# Shaping a minibinder against a NifU family protein

The target, a NifU family protein from Eubacteriales: MNIEEKIRKIIEKKVQPSLLEHEGNIQLVSYEDGICKVRLLGKCSNCPSAMQTLEELIEPPLKEELPEIRKVILIQETNPELLSFAKKILRHEFP

The starting minibinder, 77 residues long: SLYNMSKRELIDGILAKFREALDIFGEEPDERIFRKLRRYFKTFSLRELRALLGVLIAANPTEQMPIYEYAASIVLQ

Co-folded model of the target and the binder:
Amino acid sequence: MNIEEKIRKIIEKKVQPSLLEHEGNIQLVSYEDGICKVRLLGKCSNCPSAMQTLEELIEPPLKEELPEIRKVILIQETNPELLSFAKKILRHEFP
Amino acid sequence: SLYNMSKRELIDGILAKFREALDIFGEEPDERIFRKLRRYFKTFSLRELRALLGVLIAANPTEQMPIYEYAASIVLQ
């Protein structure tokens, strides 16, 4: 069983029950070189406590079961217009 | 409010947001890049700095990281 399959099983057993109680969920995005990337779904996906949820509910059971995981990173939704606007400012093209 | 912040405070805020993003992504800040970024931002207007910090406050860490990478690319040219 590959590492991603192990991560998905740990998520299913140790993480999802708490998240589903709060109308949230979690998706594994990728795993590479000890870095586990996840996305939160539902009510918790963009909430102010998303990082607290990661640090308290998601990362500890994953690292306990799979010590080779060095870091769990939350991948959030992006607005490409924010990056475009920031680039204009950084190039002195902001009116 | 950003409107009441000095230029130094705005630059400090921008650099703090970049450090926070790097920390979330498990990357060590390169102090050489940060010294160059501070020098670069000293040439910016208050209006530019307020706009940039405002973007970084509104952005999540996944959005902040490519903003940092772009800024770093400018000062490493």

The site on the target has three parts. Strands present I35, K71 and I73, and lead into a polar loop running from Q76 to N79. Then comes a helix with a hydrophobic face, including L83, I89 and L90, which trails off into a tail bearing H92, F94 and P95.

Every effect reported here rests on a model's assessment of a predicted interface, so structures and outcomes alike are computed, not measured. Each variant is made from, and compared with, the best design so far, called the template.

## The target's strands and helix

Should the binder carry F25M, its predicted affinity holds steady. Phenylalanine in binder helix 1 rests against the target's I73, and methionine does the same, suggesting that this contact needs no aromatic ring. The template keeps F25.

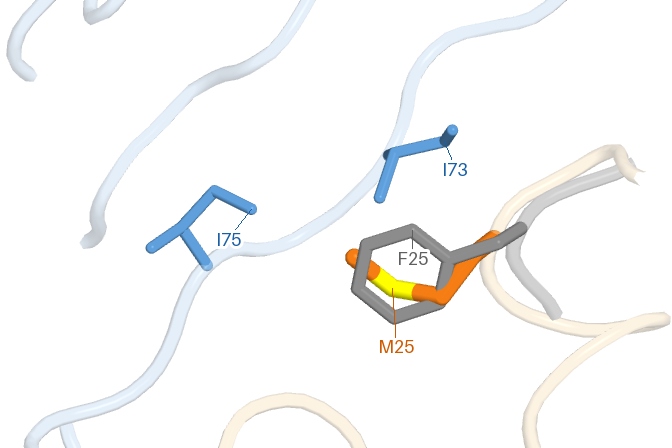
F25M beside target I73 and I75, with the old side chain in gray, the new one in orange and target residues in blue. Here and below, any dashes link polar atoms that lie close in one sampled model; the text goes by what most predictions agree on, which may be fewer bonds.

Y70M+A71Y versus the template: far weaker predicted binding. In binder helix 4, Y70 lies across target K87, L90 and R91 and hydrogen-bonds to R91, while A71 touches L90. The variant cannot be placed reliably on the target. Losing the tyrosine at 70 or crowding position 71 could each be responsible.

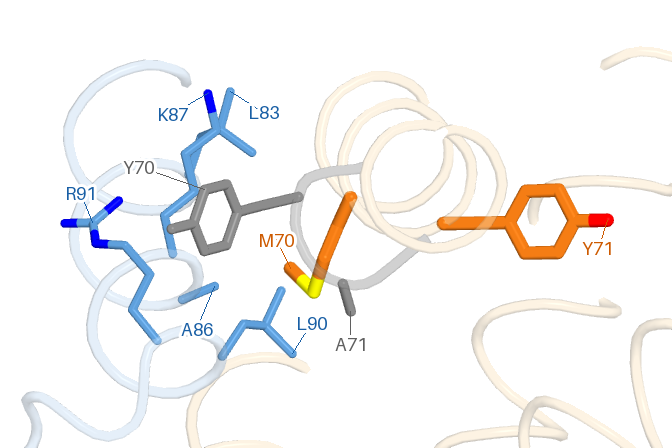
Y70M+A71Y with the target helix around K87, L90 and R91.

Following G26N+I33V, the binder is predicted to bind more tightly. Its loop residue G26 only grazes target K71, whereas asparagine reaches both I35 and K71. Position 33, in helix 2, makes no lasting target contact either way. The added loop contact is the likelier explanation, though neither substitution is tested alone. Both enter the template.

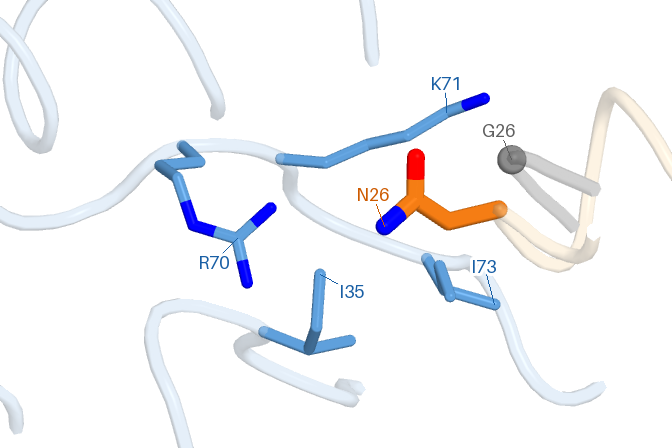
G26N near target I35, K71 and I73.

## Where the target's helix meets its tail

With F44Q, modelled binding comes out weaker than for the template. F44, in the loop after binder helix 2, nestles among target I89, L90 and H92. Glutamine keeps H92 and hydrogen-bonds to the I89 backbone, but that apparently cannot replace the lost hydrophobic packing.

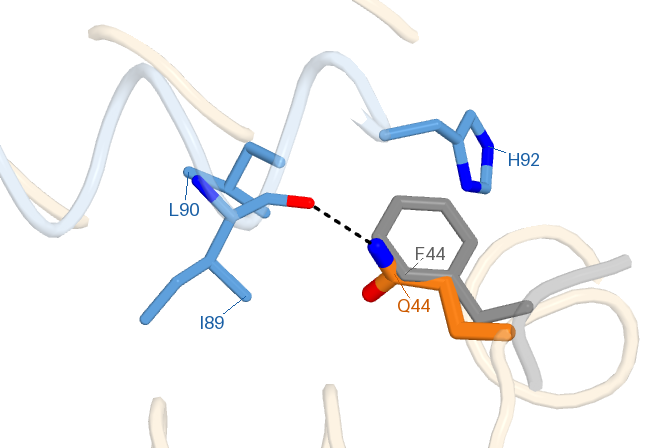
F44Q with target I89, L90 and H92.

Variant F44N is predicted to lower affinity. Asparagine touches and hydrogen-bonds to target H92 but leaves I89 and L90. Binder Y40 and E48 pick up contacts nearby without making up the difference. Both amides thus point to a need for nonpolar surface here.

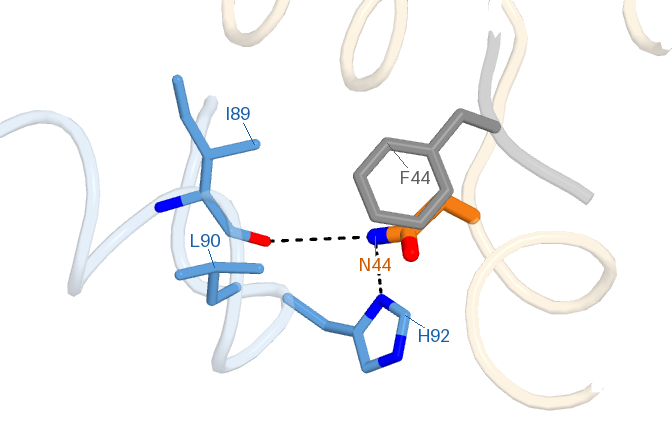
F44N beside target I89, L90 and H92.

The expected effect of I24V+F44W on affinity is detrimental. Position 24, in binder helix 1, only skims the target before and after. Tryptophan keeps all three partners of F44, but binder F41 loses target L90. The larger ring may fit less well, although the valine cannot be ruled out. The template retains I24 and F44.

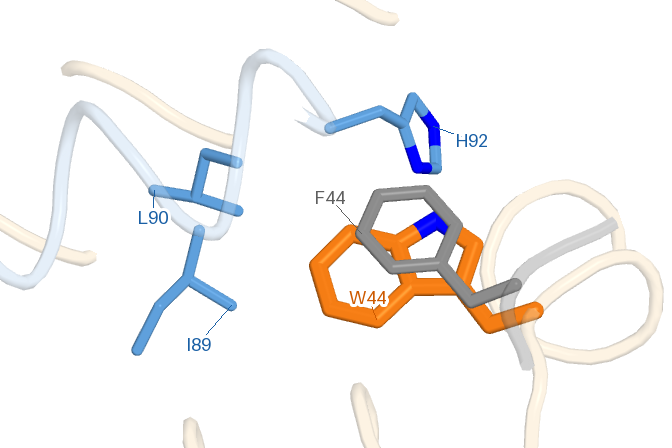
F44W among target I89, L90 and H92.

Should the binder carry F41N, its computed affinity stays about level. F41, in helix 2, leans on target L90, while asparagine finds no stable partner. The hydrogen bond from binder Y40 to the L90 backbone also goes, while other contacts appear, including binder I67 with target L83. Such shifts may offset one another, and the template is unchanged.

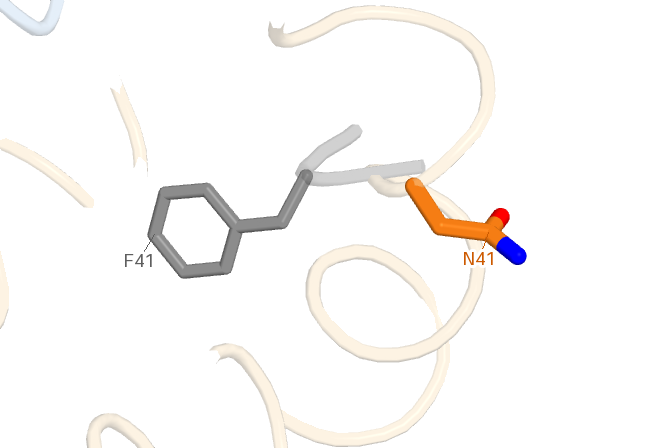
F41N, with the old binder laid onto the new pose and no target residue close enough to draw.

F41H+R47L versus the template: equivalent in the prediction. Histidine also lets go of target L90. In binder helix 3, leucine trades the hydrogen bond from R47 to the target's P95 backbone for packing against F94 and P95. Neither original side chain seems essential, but with no gain, both stay.

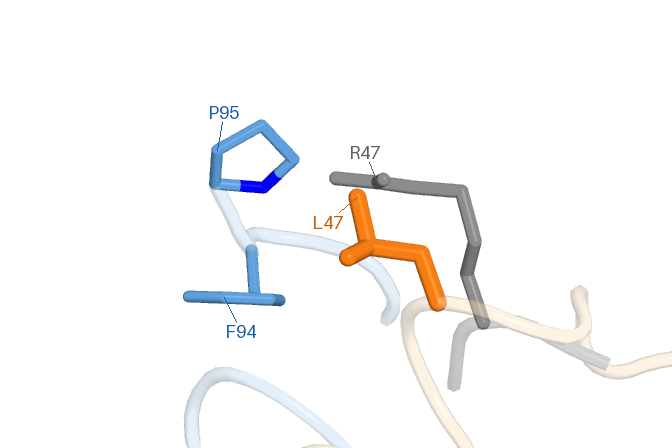
R47L next to target F94 and P95.

## The polar loop and the tail

Following T43I+E63D, the binder is expected to bind less tightly. Position 43, in helix 2, just brushes target H92 in either form. E63, in helix 4, contacts target T78 and L82 and hydrogen-bonds to the N79 backbone. Aspartate, one carbon shorter, keeps that bond but loses L82, and binder N60 loses its bond to the target's E77 backbone. Shorter reach is a plausible cause, though the pairing leaves this open.

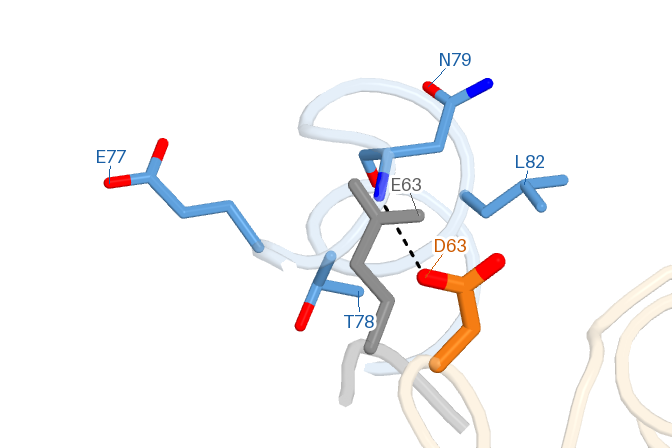
E63D beside target T78, N79 and L82.

With E48Y+T62Y, predicted binding comes out weaker. E48, in binder helix 3, hydrogen-bonds to target H92, and tyrosine there engages I89, H92 and F94. In helix 4, Y62 touches target L74 and Q76 but lacks threonine's bond to the Q76 backbone. Binder D23 and F25 also lose their hold on the strands, so the added bulk may buy local contacts at the expense of distant ones.

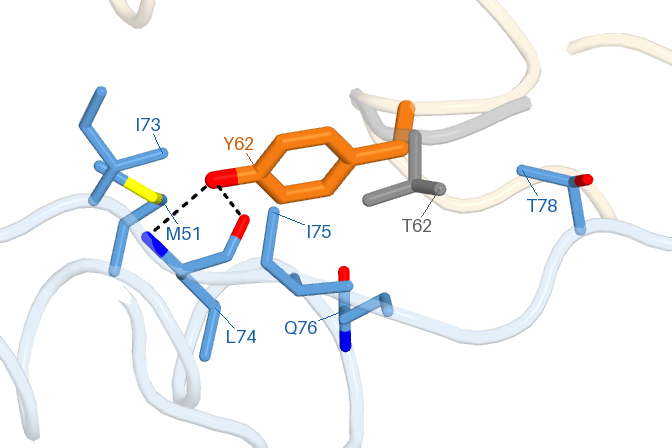
T62Y with target L74, Q76 and T78 and their neighbours.

Variant T62S is predicted to preserve affinity. Serine gives up target T78 but still touches Q76 and bonds to its backbone. This suggests that a small hydroxyl-bearing residue suffices and that threonine's methyl adds little. T62 remains in the template.

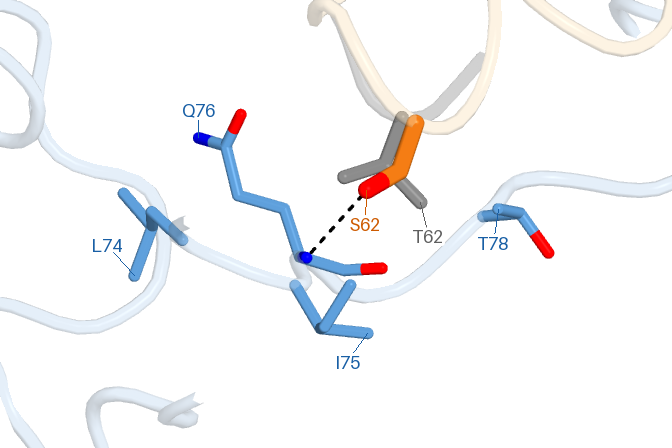
T62S near target Q76 and T78.

The computed effect of E63R on affinity is detrimental. Arginine keeps target L82 but hydrogen-bonds to Q76 instead of the N79 backbone. Binder N60 and T62 also lose their backbone partners, target E77 and Q76. The longer, positive side chain seems to unsettle this whole polar network.

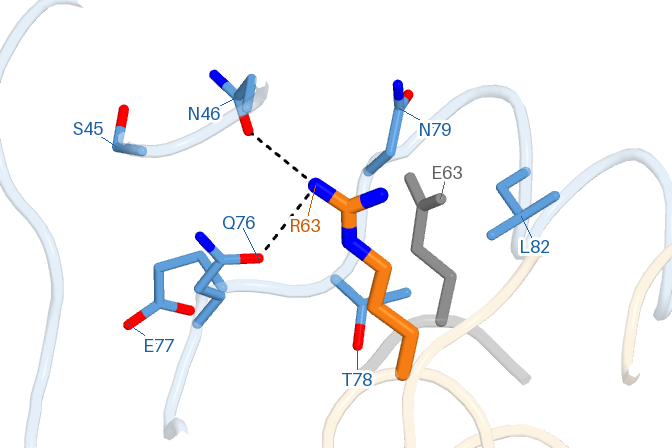
E63R alongside target Q76, N79 and L82.

Should the binder carry E48K, its predicted affinity falls sharply. Glutamate can accept a hydrogen bond from target H92, whereas a charged lysine can only donate one. The charge reversal may be to blame, but the variant has no dependable pose from which to read new contacts.

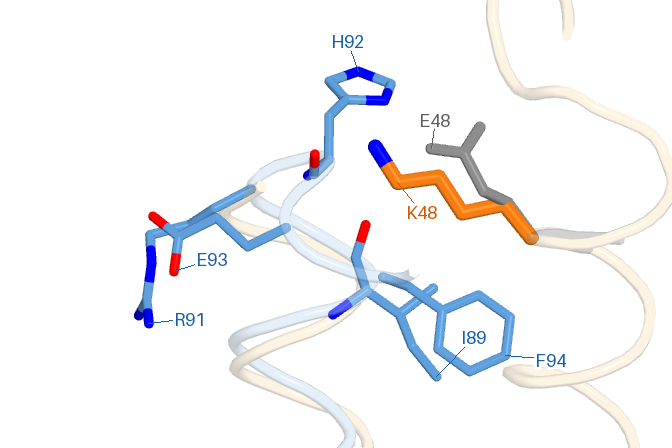
E48K laid onto the earlier design's pose, near target I89, H92 and F94.

## Along the helix face and back to the strands

V55W+Y70W versus the template: much weaker modelled binding. V55, in binder helix 3, fits against target L82 and F85, and Y70 covers K87, L90 and R91. Two tryptophans may overfill the interface, but no trustworthy pose emerges to show it. Here too, the share due to position 70 is unknown.

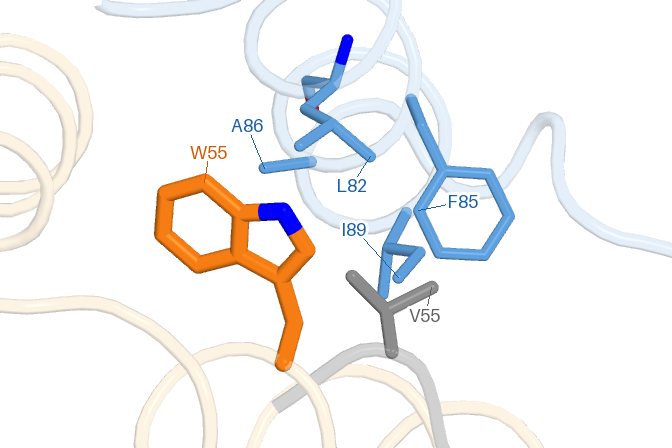
V55W facing target L82, F85, A86 and I89.

Following N26D+N60H, the binder is predicted to hold the target less tightly. Both positions lie in binder loops. Aspartate loses target I35 and K71, despite the lysine's opposite charge, perhaps because a carboxylate is costly to bury beside isoleucine. Histidine keeps target Q76 but drops the bond to the E77 backbone. Either loss could matter.

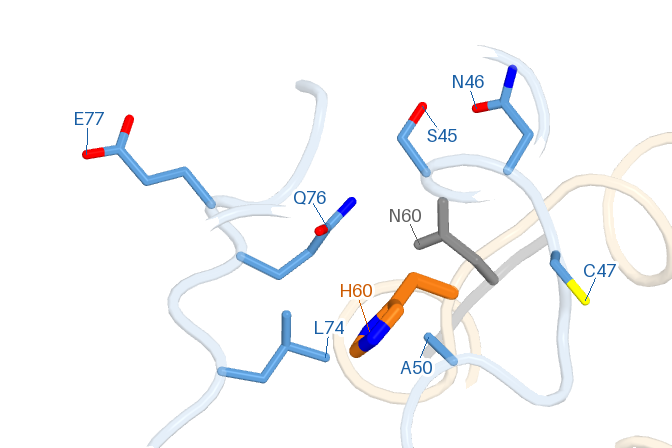
N60H near target N46, Q76 and E77.

With P66A, computed binding comes out stronger than for the template. Both residues touch target L83 from binder helix 4, but with alanine, binder E63 and I67 also reach L83, and A59 meets target L82. Proline constrains the backbone and lacks an amide hydrogen, so replacing it may let the helix settle closer. P66A joins the template.

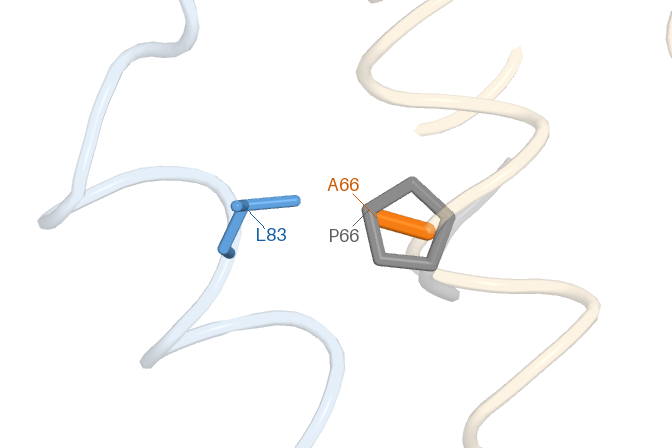
P66A against target L83.

Variant N26V+A71V is expected to preserve affinity. V26 keeps target I35 and K71 and adds I73, while V71 touches target L90 as alanine does. Meanwhile binder D23 loses its bond to K71, and binder I74 slips off L90. Gains and losses appear to balance, and the template stands.

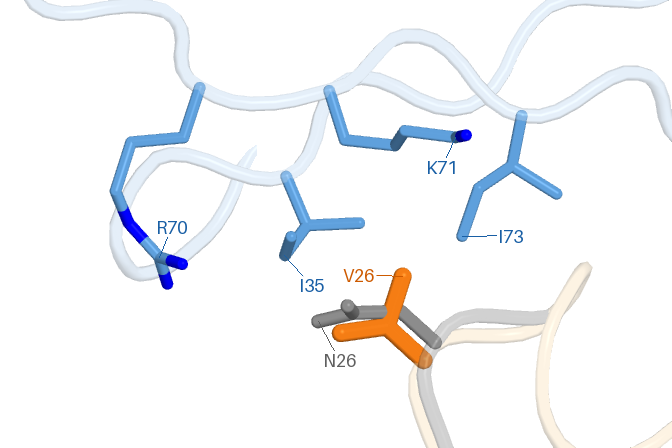
N26V beside target I35, K71 and I73.

## The whole interface

The best design carries G26N+I33V+P66A. Its interface is confidently modelled, and it is predicted to bind far better than the starting binder.

Its sequence: SLYNMSKRELIDGILAKFREALDIFNEEPDERVFRKLRRYFKTFSLRELRALLGVLIAANPTEQMAIYEYAASIVLQ

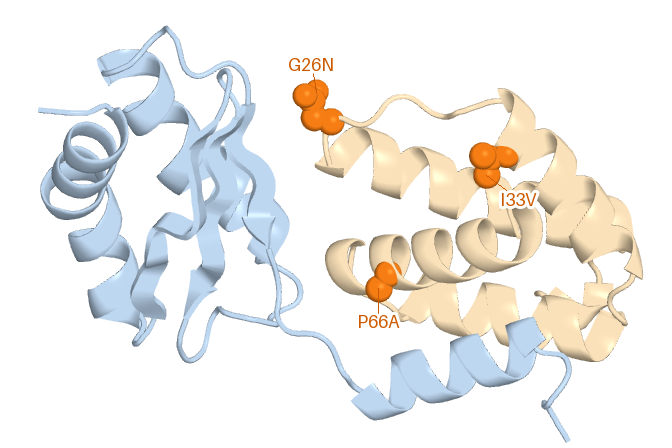
The final complex, with the target in pale blue, the binder in pale orange and the side chains changed by G26N+I33V+P66A as orange spheres.

Along the target's helix, the predictions favor closely fitted hydrophobic side chains: phenylalanine at binder position 44 against I89 and L90, and alanine rather than proline at 66 against L83. Binder V55, Y70 and a small residue at 71 also look worth keeping, though that evidence comes from paired substitutions.

On either side of this helix, they favor specific hydrogen bonds. Binder N60, threonine or serine at 62, and E63 engage the backbone of the target's loop, while binder E48 holds H92 in its tail. At the strands, an uncharged side chain such as asparagine or valine appears to suit binder position 26. Positions 25, 41 and 47 tolerate the replacements tried.

The predictions argue against amides at 44 and positive charge at 48 or 63. Less certainly, they also disfavor aspartate at 26 or 63, and bulkier aromatics in places where the existing side chain already fits.